The target was an antitoxin SocA-like Panacea domain-containing protein from Bacillota. Its binding site was a broad, mostly helical surface with adjoining loops, presenting both aromatic and charged side chains.

Target sequence, which may represent a single domain: MVDILDAARYLVFLSYGRKQYSLTPLKLQKLLYLAQGWSYVWDKKAAFSDEFEAWQYGPVNKKVYEEFKRYGRSEIPEREGLHSLRDFDVTETLAAIWDEYGKKTAYDLVELTHQQKPWYDAYSQRKKITNNSIKQFFQSTYI

Starting design, a 65-residue minibinder with four helices: MKKYTRKEIKESPEIFREALKQFDEALRKEKEKSPESRAMSKRTREAFENEDKLTDEEYERIFWR

Binder helices 1 and 2 lay near target Trp42, Glu100 and Tyr142, helix 3 ran alongside target Tyr107 and Glu111, and helix 4 and its flanking loops reached target Gln56, Tyr65 and Arg73. All structures and changes in binding were computed, and none was verified experimentally. Each variant was compared with the baseline, meaning the best design up to that point.

Met40→Leu, in binder helix 3, was predicted to be advantageous and was carried forward. Methionine had rested against target His114, Trp119 and Tyr120, whereas leucine reached only His114 and Trp119. The shorter, less flexible side chain may have settled against these rings at a lower entropic cost, although the contacts alone did not explain the gain.

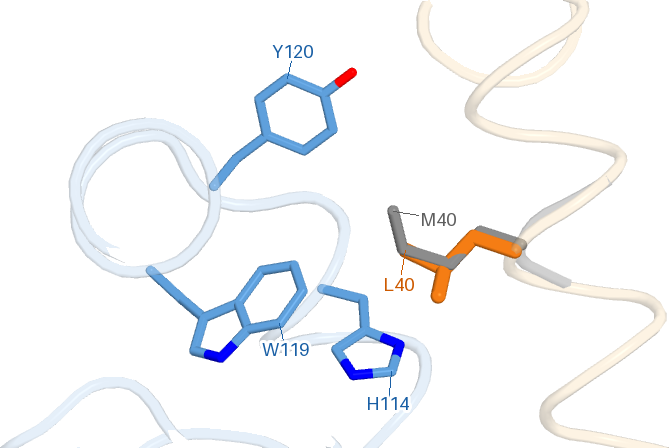
Met40→Leu is shown with the old side chain in gray, the new one in orange, and target His114, Trp119 and Tyr120 in blue. Throughout, dashed lines are the polar contacts of just the one model drawn; some don't hold up in repeat predictions, and the text doesn't count them.

With Asp52→Trp, at the end of helix 3, predicted binding was essentially unchanged, and the baseline was kept. Aspartate had only grazed target Arg73, and tryptophan found no lasting partner, so its large ring added little to the interface. Contacts that appeared elsewhere, from binder Arg6 to target Val41 and binder Glu51 to target Arg73, brought no evident benefit.

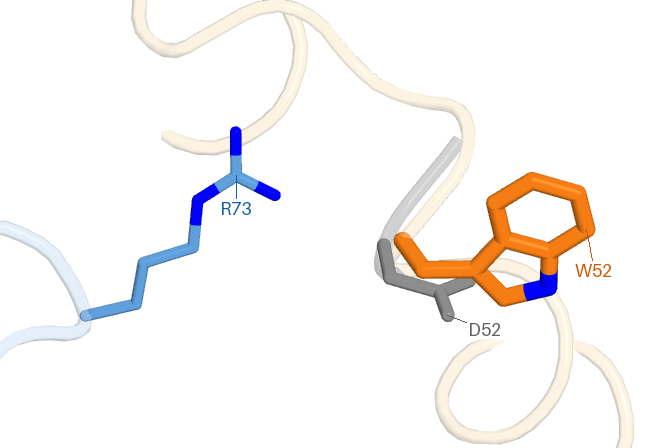
Asp52→Trp is shown beside target Arg73.

The helix 3 substitution Phe48→Ile was strongly disfavored by the calculation and was discarded. Phenylalanine had nestled among target Leu26, Ala106, Tyr107 and Val110, but isoleucine touched only Tyr107. Hydrophobicity alone was apparently insufficient, and the patch seemed to require the reach and flat face of an aromatic ring.

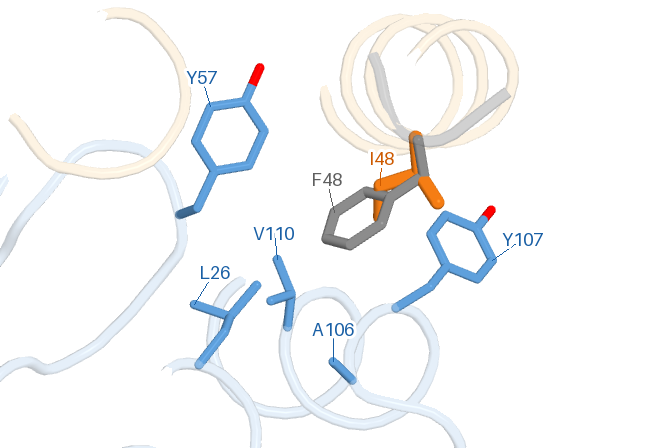
Phe48→Ile is shown with target Leu26, Tyr57, Ala106, Tyr107 and Val110.

The variant carrying Glu60→Trp in helix 4 was predicted to bind more weakly and was not retained. Glutamate had both lain against target Tyr65 and hydrogen-bonded to it. Tryptophan spread across target Tyr65, Lys69 and Gly72 but lacked that bond. The polar interaction was probably worth more than the wider coverage, even with a new hydrogen bond between binder Thr44 and target His114.

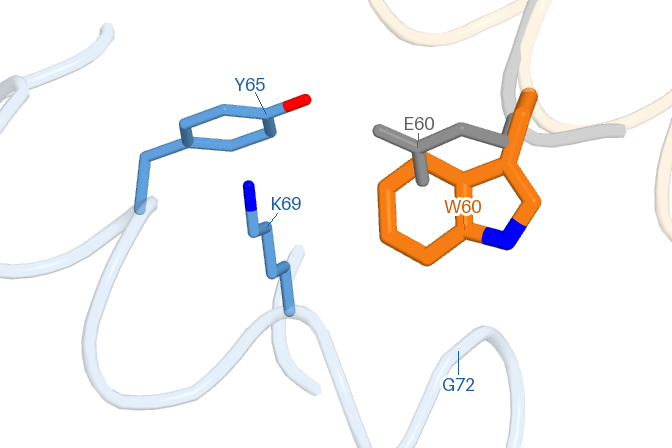
Glu60→Trp is shown with target Tyr65, Lys69 and Gly72.

Trp64→Met, in the binder's C-terminal loop, was predicted to be severely damaging and was rejected. The indole had been surrounded by target Pro25, Leu26, Gln29, Trp55, Val60 and Tyr65, of which methionine reached only Tyr65. Binder Glu60 also lost its hold on that tyrosine, and the backbone of binder Thr55 lost its hydrogen bond to target Arg73. This suggested that tryptophan both filled a pocket and steadied the neighboring segment. New hydrogen bonds from binder Lys3 and Thr44 did not compensate.

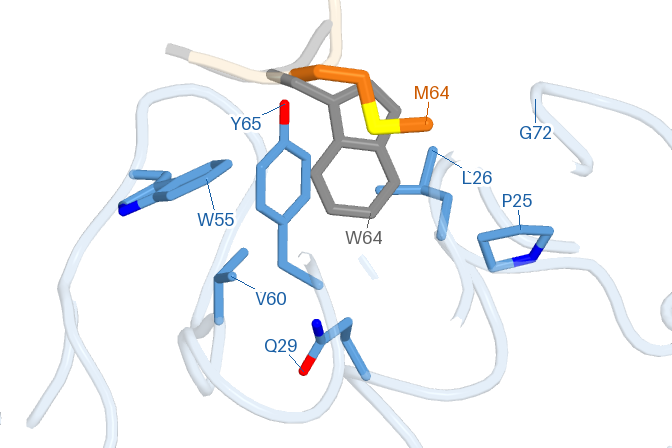
Trp64→Met is shown among target Pro25, Leu26, Gln29, Trp55, Val60, Tyr65 and Gly72.

Leu20→Thr, in helix 2, improved predicted binding, and this variant became the baseline. Threonine preserved leucine's contacts with target Trp38, Glu100 and Tyr101 and added a hydrogen bond to Glu100, while binder Arg6 gained contact with target Val41. A compact, β-branched side chain may have fitted this partly aromatic, partly charged surface more comfortably. This comparison alone could not separate the effect of shape from that of the hydroxyl.

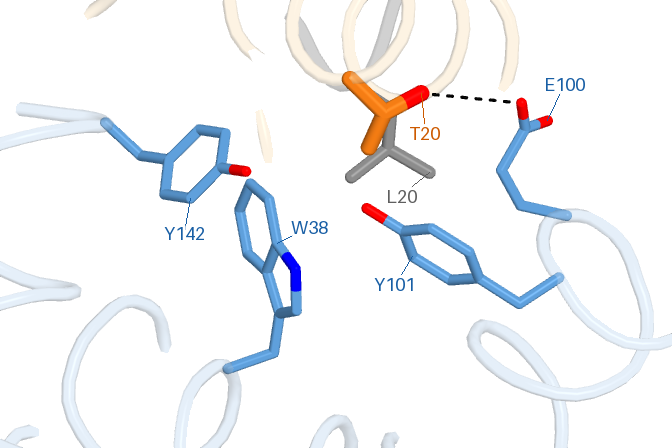
Leu20→Thr is shown with target Trp38, Glu100, Tyr101 and Tyr142.

At the adjacent position in helix 2, Ala19→Val was favored by the calculation and was added to the baseline. Alanine had brushed target Tyr142, and valine made similarly light contact with both Tyr142 and Trp38. Elsewhere, binder Lys10 gained a salt bridge to target Glu92 and binder Asp24 came against target Tyr142, while binder Lys3 lost a hydrogen bond to the backbone of target Ile143. The benefit could have come from extra nonpolar bulk near the rings or from these indirect adjustments.

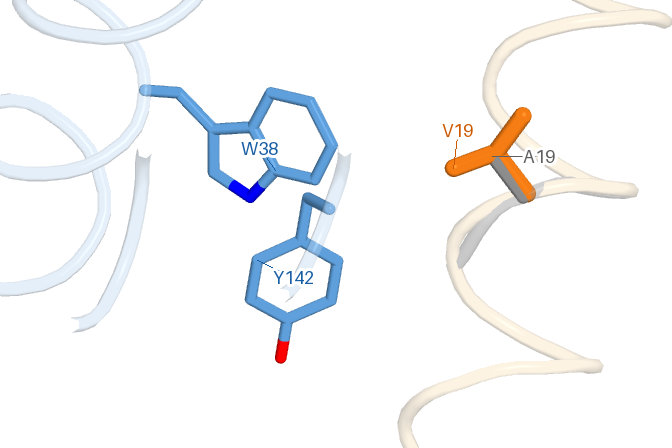
Ala19→Val is shown with target Trp38 and Tyr142.

Glu36→Arg, in helix 3, was predicted to be tolerated without advantage, so glutamate remained. It had no persistent target contact, whereas arginine extended to target Tyr120. Binder Ser37 and Thr44 also formed hydrogen bonds to target Tyr120 and His114, respectively, although binder Arg6 lost contact with target Trp42. Added contacts therefore did not guarantee a better prediction.

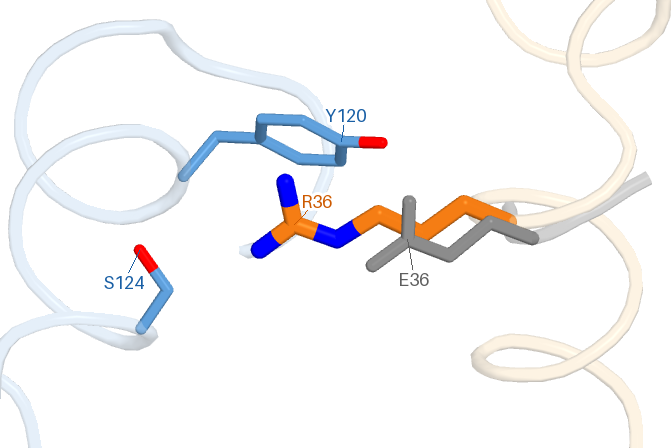
Glu36→Arg is shown with target Tyr120 and Ser124.

After Asp24→Ser in helix 2, predicted binding was reduced, and the substitution was dropped. Aspartate had hydrogen-bonded to target Tyr101 and Tyr142 while lying against Leu112 and Tyr142. Serine lost those bonds and only skimmed target Leu112 and Gln115. Its short, neutral side chain presumably could not replace a carboxylate as a partner for the tyrosines, and added packing by binder Val19 and Phe23 did not offset the loss.

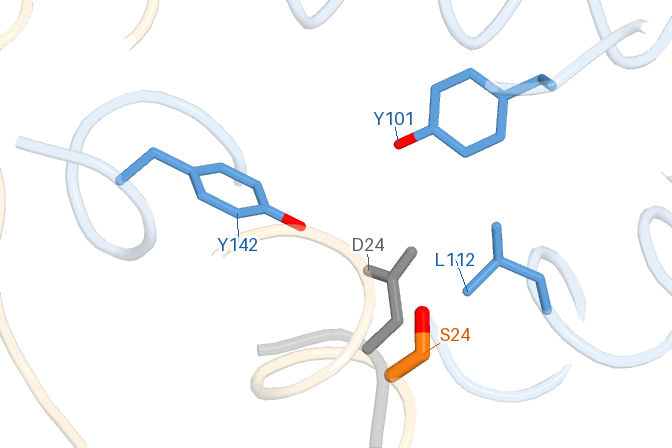
Asp24→Ser is shown with target Tyr101, Leu112 and Tyr142.

Arg65→Gln, at the binder's C terminus, left predicted binding about the same and was not adopted. Both residues lay against target Gln56, paired with it backbone to backbone, and engaged it in further hydrogen bonding. Arginine's positive charge thus appeared dispensable beside this neutral partner.

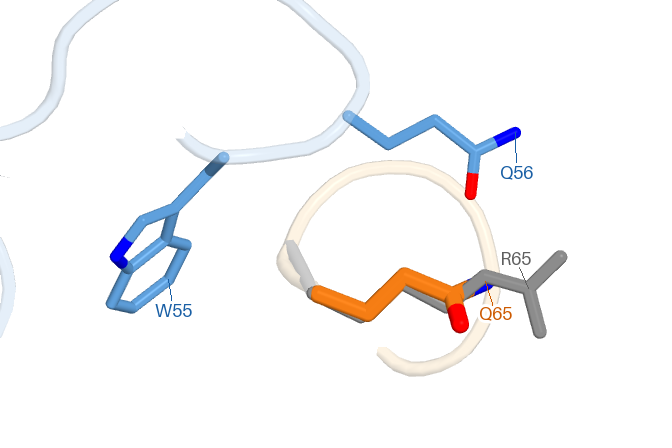
Arg65→Gln is shown with target Trp55 and Gln56.

In helix 3, Ser41→Ala was predicted to be neutral, and the baseline stood. Serine's hydrogen bond to target Glu111 gave way to a marginal contact with the same residue. That bond probably contributed little net energy, as is common when water can satisfy the same polar groups.

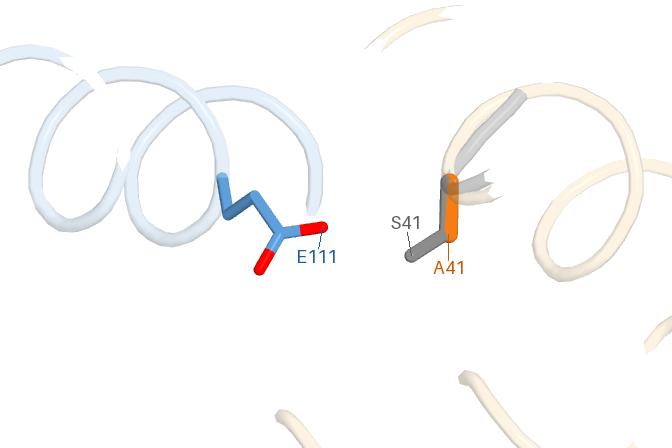
Ser41→Ala is shown beside target Glu111.

Thr20→Val, in helix 2, was neither favored nor disfavored by the calculation, so threonine was retained. Valine, which has nearly the same shape but no hydroxyl, kept the contacts with target Trp38, Glu100 and Tyr101. The hydrogen bond to Glu100 disappeared, as did a salt bridge between binder Lys10 and target Asp89. Threonine's earlier advantage over leucine was therefore more plausibly due to size and branching than to hydrogen bonding.

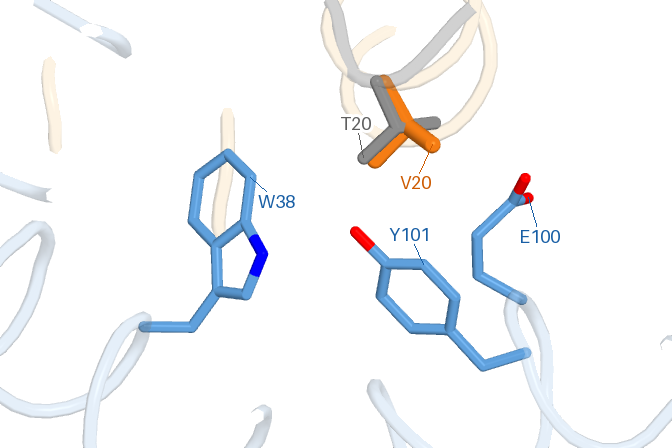
Thr20→Val is shown with target Trp38, Glu100 and Tyr101.

The helix 2 variant Phe16→Tyr was predicted to bind about as tightly as the baseline and did not replace it. Either ring lay against target Trp38, Trp42, Ala96 and Glu100. Tyrosine added a hydrogen bond to the backbone of target Ala96 but gave up contact with Tyr101, and changes elsewhere were similarly mixed. The shared aromatic ring seemed to supply most of this position's contribution.

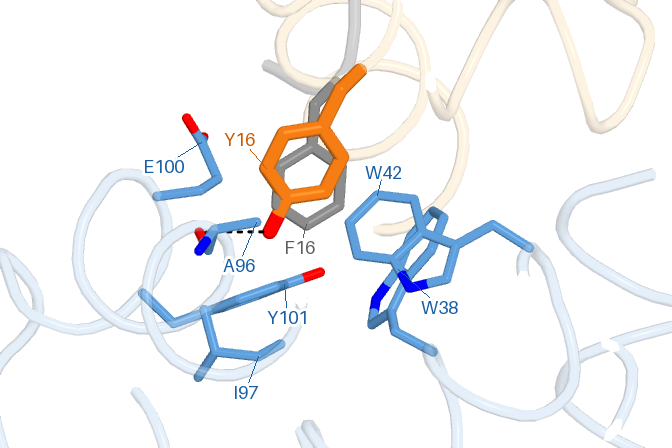
Phe16→Tyr is shown among target Trp38, Trp42, Ala96, Ile97, Glu100 and Tyr101.

Leu54→Ala, in the loop between binder helices 3 and 4, was predicted to be tolerated but offered no gain and was not kept. Both residues hydrogen-bonded to target Arg73 through their backbone, which likely explained why shortening the side chain mattered little. The loss of contact between binder Thr44 and target His114 carried no apparent penalty.

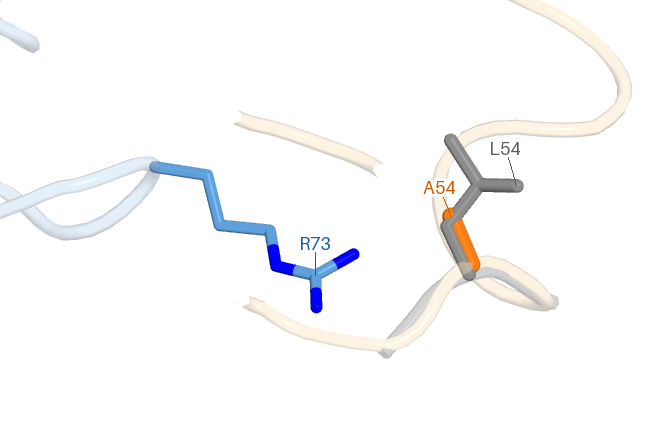
Leu54→Ala is shown beside target Arg73.

For Phe48→Trp in helix 3, predicted binding was effectively unchanged, and phenylalanine stayed. Tryptophan maintained the contacts with target Leu26, Ala106, Tyr107 and Val110 and also reached Tyr57. Binder Glu51 gained a salt bridge to target Arg73, while binder Thr44 lost contact with target His114. Taken with the isoleucine variant, this implied that an aromatic ring spanning the patch was important but that a larger ring offered nothing further.

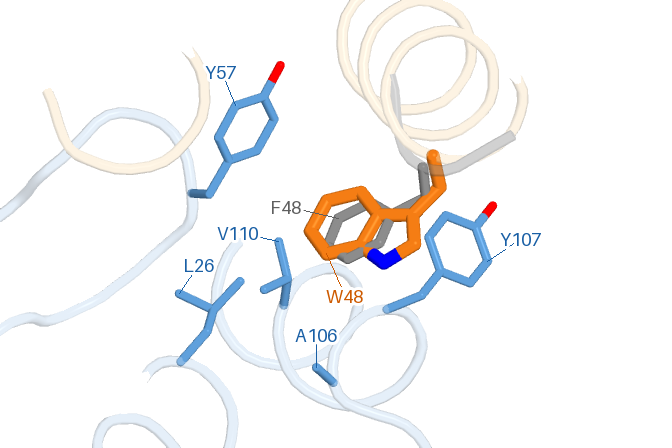
Phe48→Trp is shown with target Leu26, Tyr57, Ala106, Tyr107 and Val110.

The variant with Asp24→Val in helix 2 was predicted to bind far more weakly and was set aside. Valine lost aspartate's hydrogen bonds to target Tyr101 and Tyr142 and kept only a faint contact with Leu112. New interactions from binder Arg6, Val19 and Phe23 did not make up the difference. As with serine, the missing bonds were the likely cause, and placing a branched, nonpolar group near the tyrosine hydroxyls may have deepened the penalty.

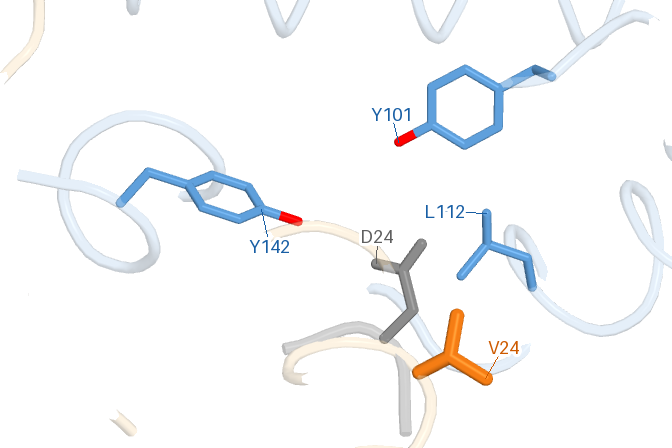
Asp24→Val is shown with target Tyr101, Leu112 and Tyr142.

The best design overall combined Met40→Leu, Leu20→Thr and Ala19→Val. It was predicted to bind far more tightly than the starting design, and its interface was modelled with confidence.

Final design: MKKYTRKEIKESPEIFREVTKQFDEALRKEKEKSPESRALSKRTREAFENEDKLTDEEYERIFWR

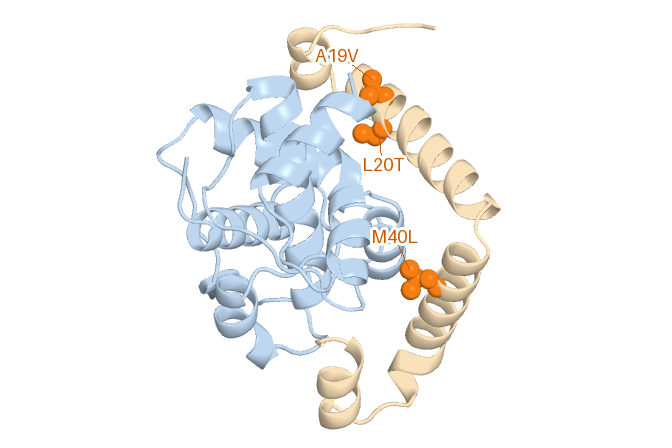
The whole final complex is shown with the target in pale blue, the binder in pale orange, and the substituted binder side chains Val19, Thr20 and Leu40 as orange spheres.

Taken together, the predictions favored a binder anchored by tryptophan at position 64, in the pocket around target Leu26, Trp55 and Tyr65; phenylalanine or tryptophan at position 48, against target Leu26, Ala106, Tyr107 and Val110; and aspartate at position 24, bonded to target Tyr101 and Tyr142. Glutamate was preferred to tryptophan at binder position 60, opposite target Tyr65. Around these anchors, the calculation favored modest side chains on the binder: leucine at 40, valine at 19, and threonine or valine at 20. Phenylalanine and tyrosine served about equally at binder position 16, and positions 36, 41, 52, 54 and 65 accepted the substitutions tried. The changes to avoid, according to the predictions, were replacing an aromatic anchor with a smaller aliphatic side chain and removing a carboxylate that hydrogen-bonded to a target tyrosine, even when new contacts appeared in exchange.